Design review of a nanobody against the 12kD storage protein of Colocasia esculenta

Target sequence: NIPFTNNLLFSGQVLYGDGRLTAKNHQLVMQGDCNLVLYGGKYGWQSNTHGNGEHCFLRLNHKGELIIKDDDFKTIWSSSSSSKQGDYVLILRDDGFAVIYGPAIWETSPQ

Starting nanobody: QVQLVESGGGLVQPGRSLRLSCAASGYDFSYFYMAWYRQAPGKQRELVASIISDGSTKYADSVKGRFTISRDNGKNTVYLQMNSLKPEDTAVYYCNVGGSDYWGQGTQVTVSS

Modelled complex:
């Protein structure tokens, strides 16, 4: 078991309305108004999708793309990043940047 | 590590009812959006019903008026009440944290005379 932490989102996971990642004084919030907003730090950032969908959620897919979808699974926003199929992680770092890392390139083998 | 465990499936005659349960544990925020899907042999998995934490629901047209999704947040459990079952409802029913890769193992529902 890897301890759950509040600054990571693994591929295949989602953040729902007002779900957030936190690191120090920074928060990346999937807001109920369908806007993805990075709070704290020196510079702000947002997806600028306020009001663009109902019951939106944030998903990191297995190609390294971060996507906001509404409750009909319509894509509202995308990081427009994409790479080979694999396992990825979105990390909100202590310096206030949210960064996607991956794909996984090594793992222990089953014995 | 989200775990979803479905139960309540079985063999029933057309016109009868079943109630499916999905017990969820793990990642607290993952219970915001819960869904039931079903998959019949040789067919694509299809959304049956969904419910979000504010109680809002959606249903596939094929089950509207017959199926009801509900949740008990105190028990971290989602239910699917299936009334007036038809042979075409025969499928494995899966619980899902909506939009995520987290799925249960499924529970078989068979409707036949």
């Amino acid at each position: 078991n890897i301890p759950f932490t509040n600054n990571l989102l693994f591929s295949g996971q989602v953040l729902y309305g007002d779900g957030r990642l936190t690191a120090k004084n920074h928060q990346l919030v999937m807001q109920g108004d369908c806007n993805l907003v990075l709070y704290g730090g020196k510079y702000g950032w947002q997806s600028n999708t306020h009001g663009n969908g109902e019951h939106c959620f944030l998903r990191l897919n297995h190609k390294g793309e971060l996507i906001i979808k509404d409750d009909d699974f319509k894509t509202i926003w995308s990081s427009s990043s994409s790479s080979k199929q694999g396992d990825y992680v979105l990390i909100l770092r202590d310096d206030g940047f949210a960064v996607i890392y991956g794909p996984a390139i090594w793992e222990t083998s089953p014995q | 590590q989200v775990q979803l465990v479905e139960s309540g499936g079985g063999l029933v005659q057309p016109g009868r009812s079943l109630r499916l349960s999905c017990a969820a544990s793990g990642y607290d925020f993952s219970y915001f959006y819960m869904a039931w899907y079903r998959q019949a042999p040789g067919k694509q998995r299809e959304l049956v019903a969904s419910i979000i934490s504010d109680g809002s629901t959606k249903y596939a047209d094929s089950v509207k008026g017959r199926f009801t999704i509900s949740r008990d947040n105190g028990k971290n459990t989602v239910y699917l009440q299936m009334n007036s079952l038809k042979p075409e409802d025969t499928a494995v029913y899966y619980c899902n944290v909506g939009g995520s890769d987290y799925w249960g193992q499924g529970t078989q529902v068979t409707v036949s005379s």

The site on this storage protein spans strands and loops. It offers aromatic side chains (Phe4, Tyr16, His55, Phe57, Phe73), an acidic pair (Asp71, Asp72), and a strand running from Gly12 to Leu15, with Arg59 and His62 nearby. Residues are numbered sequentially along each chain, without an antibody numbering scheme. All structures and binding outcomes here are computed predictions rather than measurements.

1. The first round makes the change D101K in CDR3. Asp101 lies against the target's Gly12, sharing a backbone hydrogen bond with it, and also forms a salt bridge with Arg59 and a hydrogen bond to His62. Predicted binding is much weaker, and the starting design stays. The variant cannot be placed reliably, probably because lysine brings a positive charge to a spot that faces arginine.

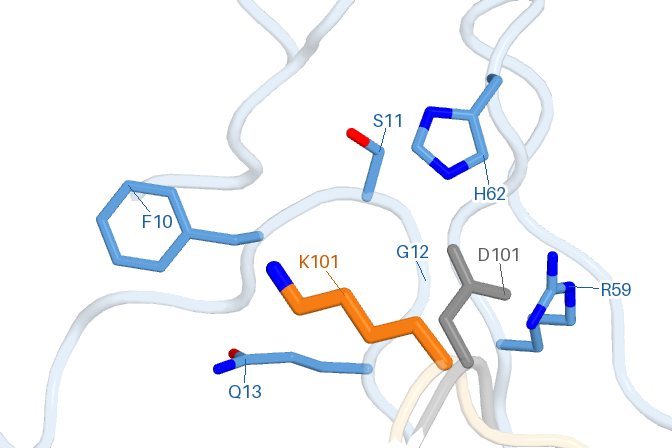
D101K laid onto the earlier pose, with the old side chain gray, the new one orange, and target residues including Gly12, Arg59 and His62 blue. Each close-up shows one of several predicted models, with close polar atoms joined by dashes; a bond that most other predictions lack is treated as absent in the text.

2. I52F changes a CDR2 isoleucine that rests against the target's His55. Predicted binding is improved, and this becomes the best design so far. Phe52 touches both His55 and Asp71, and the binder's Ser56 gains a hydrogen bond to His55. The broader ring likely covers this loop surface more fully.

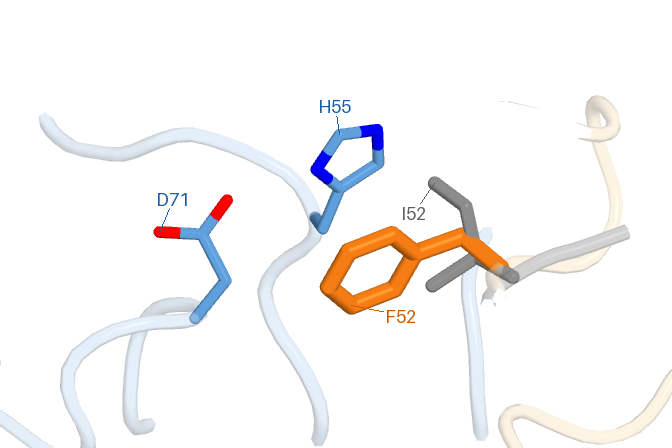
I52F with the target's His55 and Asp71.

3. With Phe52 carried forward, K58R replaces a CDR2 lysine that lies along the target's Asp71 and forms salt bridges with Asp71 and Asp72. The change is predicted to weaken binding and is dropped. Arginine keeps both salt bridges but loses the close fit against Asp71, which suggests that shape matters here as well as charge.

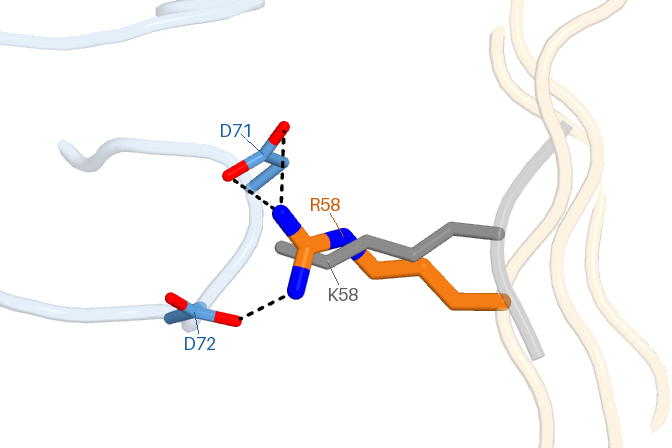
K58R with the target's Asp71 and Asp72.

4. K58A trims the same lysine, the partner of the target's acidic pair, to a methyl group. Predicted binding is greatly reduced, so Lys58 stays. No dependable binding arrangement emerges, plausibly because alanine supplies neither the charge nor the reach to engage the aspartates.

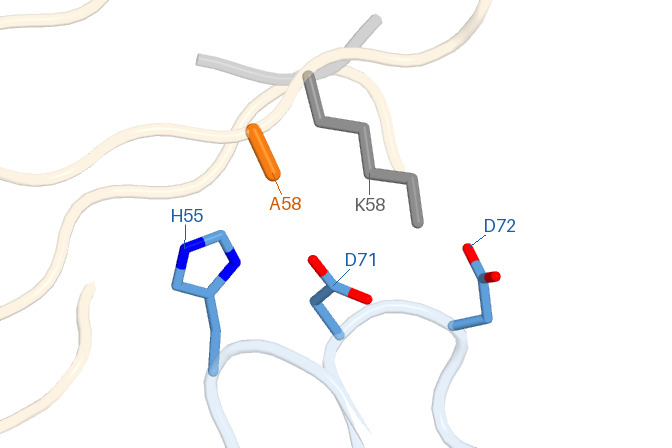
K58A with the target's His55, Asp71 and Asp72.

5. Y102V alters a CDR3 tyrosine that contacts the target's Phe4 and Gln13 and hydrogen bonds to the latter. The variant is expected to be a weaker binder and is set aside. Valine makes no lasting contact with the target; it is probably too short, and its side chain cannot hydrogen bond.

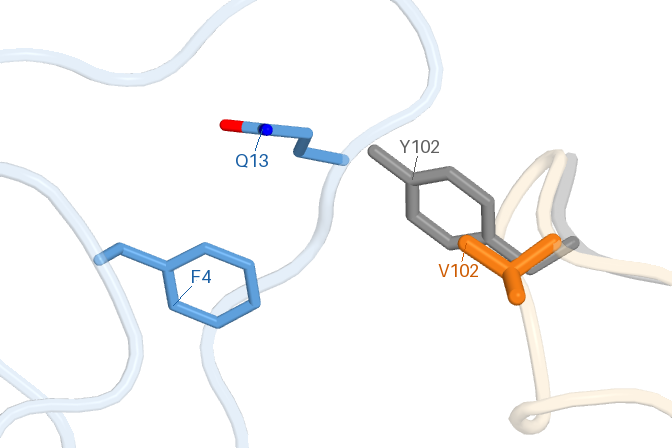
Y102V with the target's Phe4 and Gln13.

6. D101W puts a large aromatic group in place of the aspartate that engages the target's Gly12, Arg59 and His62. This is predicted to be very damaging, and Asp101 is retained. The nanobody's position becomes uncertain. Tryptophan cannot form the salt bridge, and its bulk may also disturb the backbone pairing.

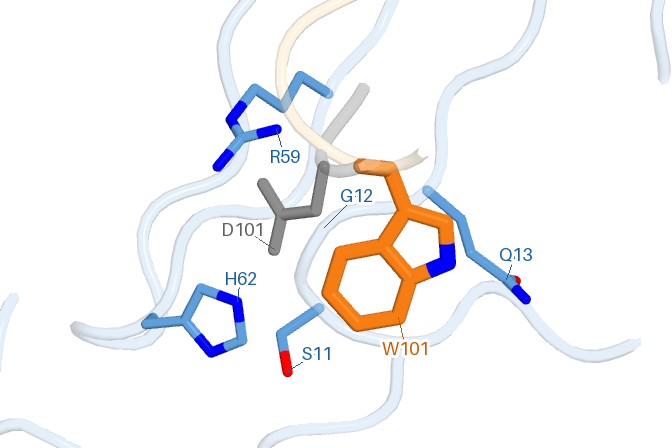
D101W laid onto the earlier pose, near the target's Gly12, Arg59 and His62.

7. V97F enlarges a CDR3 valine that sits against the target's Tyr16. Predicted binding is far weaker, so the valine remains. The model finds no convincing placement, leaving no new contacts to inspect, but the space beside Tyr16 may be too tight for a phenyl ring.

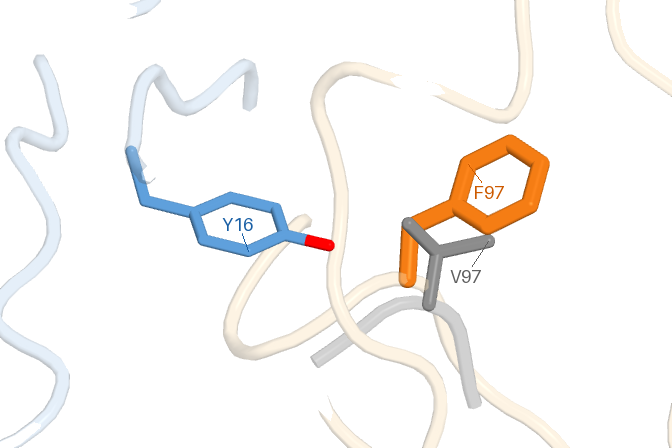
V97F with the target's Tyr16.

8. In CDR1, Y33E replaces a tyrosine that touches the target's Tyr16, His55 and Phe57 and hydrogen bonds to the backbone of Gly17. The change is predicted to weaken binding sharply and is discarded. The complex is no longer modelled with confidence, presumably because a charged, flexible side chain is a poor substitute for a ring among aromatic neighbors.

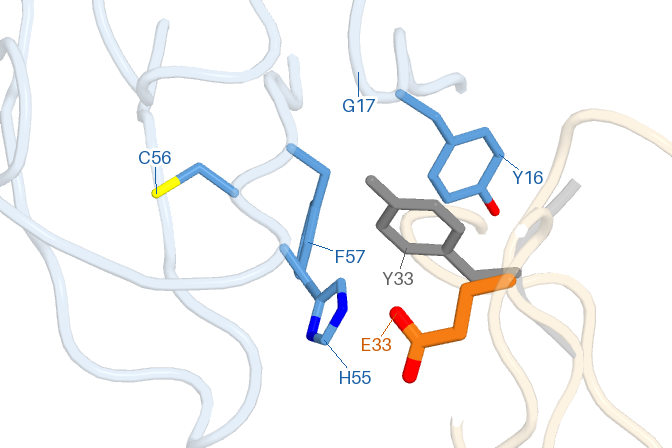
Y33E laid onto the earlier pose, near the target's Tyr16, Gly17, His55 and Phe57.

9. S100A removes the hydroxyl from a CDR3 serine in contact with the target's Val14. Predicted binding is much reduced, and Ser100 stays. The variant has no well-defined placement, which the Val14 contact alone does not explain. The hydroxyl may help hold the loop in shape.

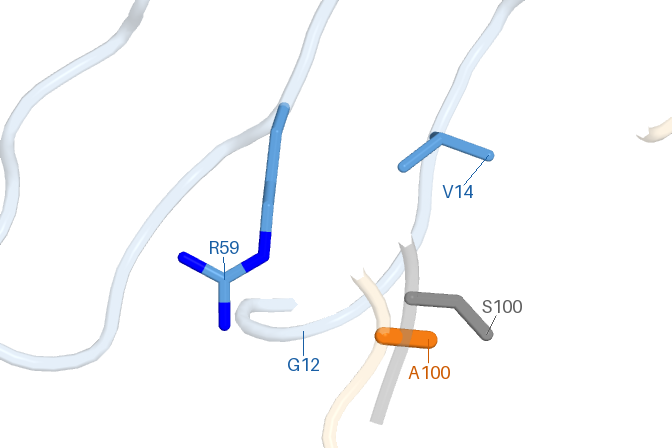
S100A with the target's Gly12, Val14 and Arg59.

10. G99D adds an acidic side chain to a CDR3 glycine whose backbone hydrogen bonds to the target's Arg59. The result is expected to be a far weaker binder and is not kept. Although aspartate could in principle pair with arginine, no reliable complex appears. The loop may depend on glycine's small size or backbone freedom.

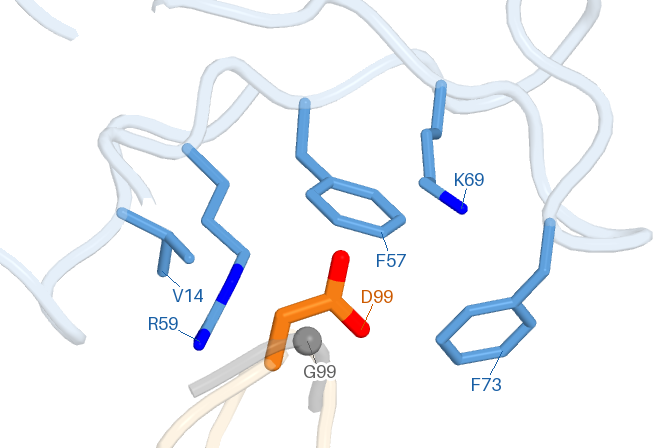
G99D laid onto the earlier pose, near the target's Phe57, Arg59 and Lys69.

11. G98V changes the neighboring glycine, whose backbone hydrogen bonds to the target's Tyr16. Predicted binding is stronger, and Val98 joins Phe52 in the best design so far. Valine keeps the hydrogen bond and reaches the target's Phe57 and Phe73, while the binder's Tyr31 gains contact with the target's Gly19. Covering the two phenylalanines with a compact nonpolar group is the likely benefit.

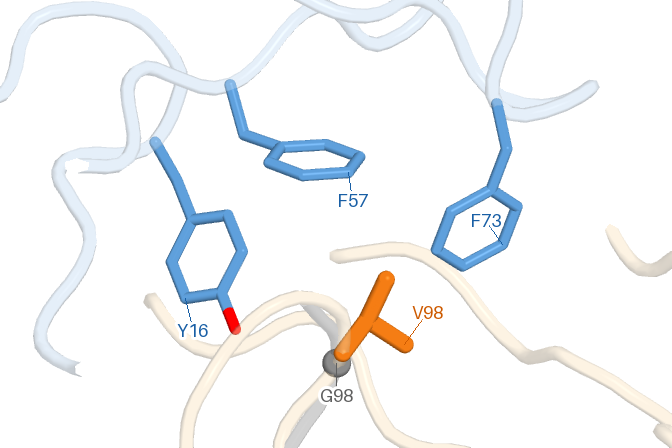
G98V with the target's Tyr16, Phe57 and Phe73.

12. On this new background, D101H exchanges the aspartate facing the target's Gly12, Arg59 and His62 for histidine. Predicted binding is greatly reduced, and the change is dropped. His101 holds no stable contact, and the binder's Tyr31, Asp54 and Val97 lose their respective contacts with the target's Gly19, His55 and Tyr16. Together with the lysine and tryptophan results, this points to the short acidic side chain as an anchor for the wider interface.

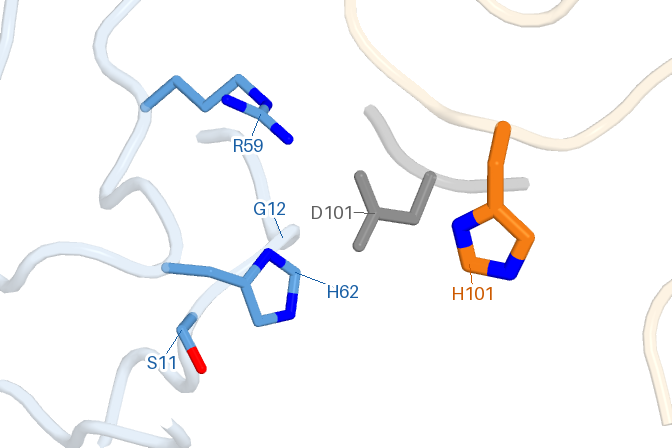
D101H with the target's Ser11, Gly12, Arg59 and His62.

13. K58T substitutes a short polar residue for the lysine bridging the target's Asp71 and Asp72. Predicted binding is weaker, so lysine is kept. Threonine has no consistent contact with the target. Across the replacements tried here, lysine seems to offer the best combination of charge, reach and fit.

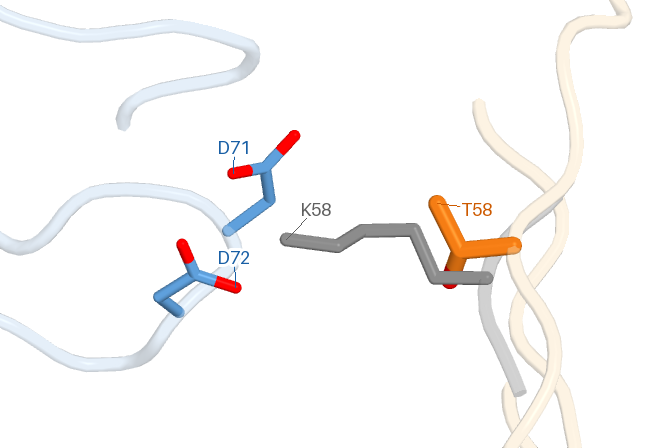
K58T with the target's Asp71 and Asp72.

14. G99W places tryptophan where glycine offers a backbone hydrogen bond to the target's Arg59. The change is predicted to be highly damaging and is not adopted. Trp99 keeps that bond and spreads over the target's Phe57, Arg59, Ile67, Lys69 and Phe73. However, the binder's Tyr31, Ser100 and Tyr102 no longer rest against the target's Gly19, Val14 and Gln13, so making room for the ring appears to unseat other parts of the interface.

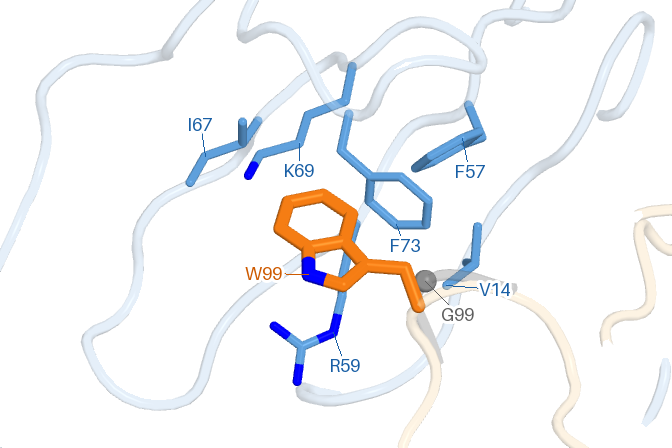
G99W with the target's Val14, Phe57, Arg59, Ile67, Lys69 and Phe73.

15. G99R gives the same glycine, bonded through its backbone to the target's Arg59, a long basic side chain. Predicted binding is far weaker, and Gly99 remains. Arg99 preserves the bond and touches the target's Phe57 and Phe73, but sits near the like charges of Arg59 and Lys69. The binder's Tyr27 and Phe32 pick up the target's Ile2, while the Tyr31 contact with Gly19, the Ser100 contact with Val14 and the Asp101 backbone bond to Gly12 disappear. Repulsion may contribute, but since acidic, aromatic and basic replacements all fare badly, losing glycine is the likelier common cause.

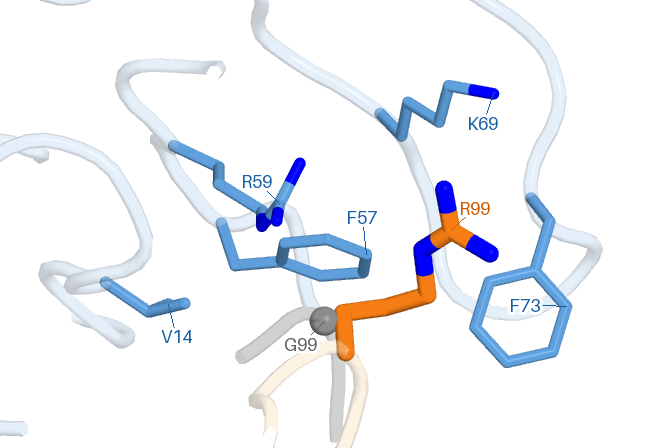
G99R with the target's Val14, Phe57, Arg59, Lys69 and Phe73.

16. F32Y adds a hydroxyl to a CDR1 phenylalanine that leans on the target's Tyr16. Predicted binding is essentially unchanged, and the best design so far keeps Phe32. Tyrosine makes the same contact, suggesting that the ring does the work and the hydroxyl adds little.

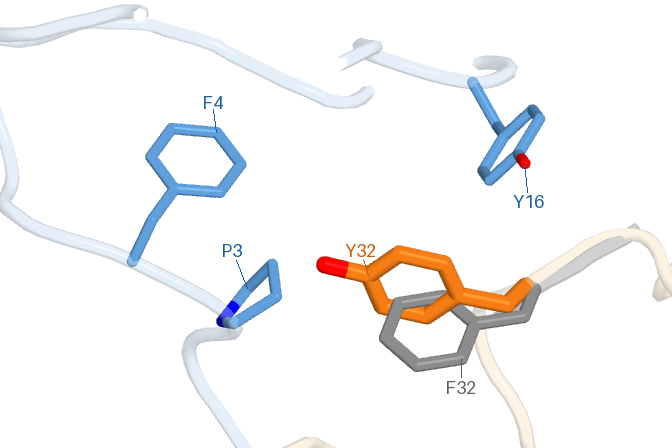
F32Y with the target's Pro3, Phe4 and Tyr16.

The best design overall carries I52F and G98V. Its interface is modelled with confidence, and its predicted binding is much stronger than that of the starting nanobody.

Final sequence: QVQLVESGGGLVQPGRSLRLSCAASGYDFSYFYMAWYRQAPGKQRELVASIFSDGSTKYADSVKGRFTISRDNGKNTVYLQMNSLKPEDTAVYYCNVVGSDYWGQGTQVTVSS

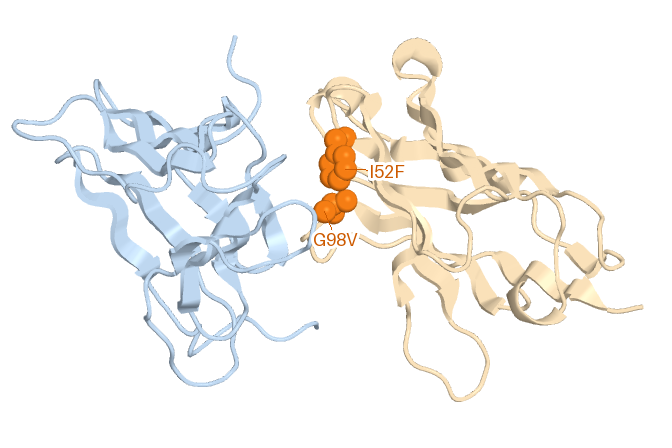
The final complex, with the target pale blue, the binder pale orange, and the side chains changed by I52F and G98V as orange spheres.

Against this target, the predictions favor a closely fitted CDR3. Asp101 supplies a short acidic group for the target's Arg59 and His62, Gly99 and Ser100 are best left intact, and Tyr102 provides a ring and a hydrogen bond for the target's Gln13. Valine suits both binder position 97, against the target's Tyr16, and position 98, against its Phe57 and Phe73. In CDR1, the predictions favor tyrosine at 33 and accept either phenylalanine or tyrosine at 32. In CDR2, they favor phenylalanine at 52 for the target's His55 and Asp71, and lysine at 58 for the acidic pair.

In the binder, the predictions argue against losing the acid at 101, adding a side chain at 99, removing the hydroxyl at 100, putting a bulky ring at 97, replacing Lys58 even with arginine, and trading Tyr33 for an acid or Tyr102 for a small nonpolar residue. Added bulk appears to help only where it reaches more of the target while leaving the existing contacts in place.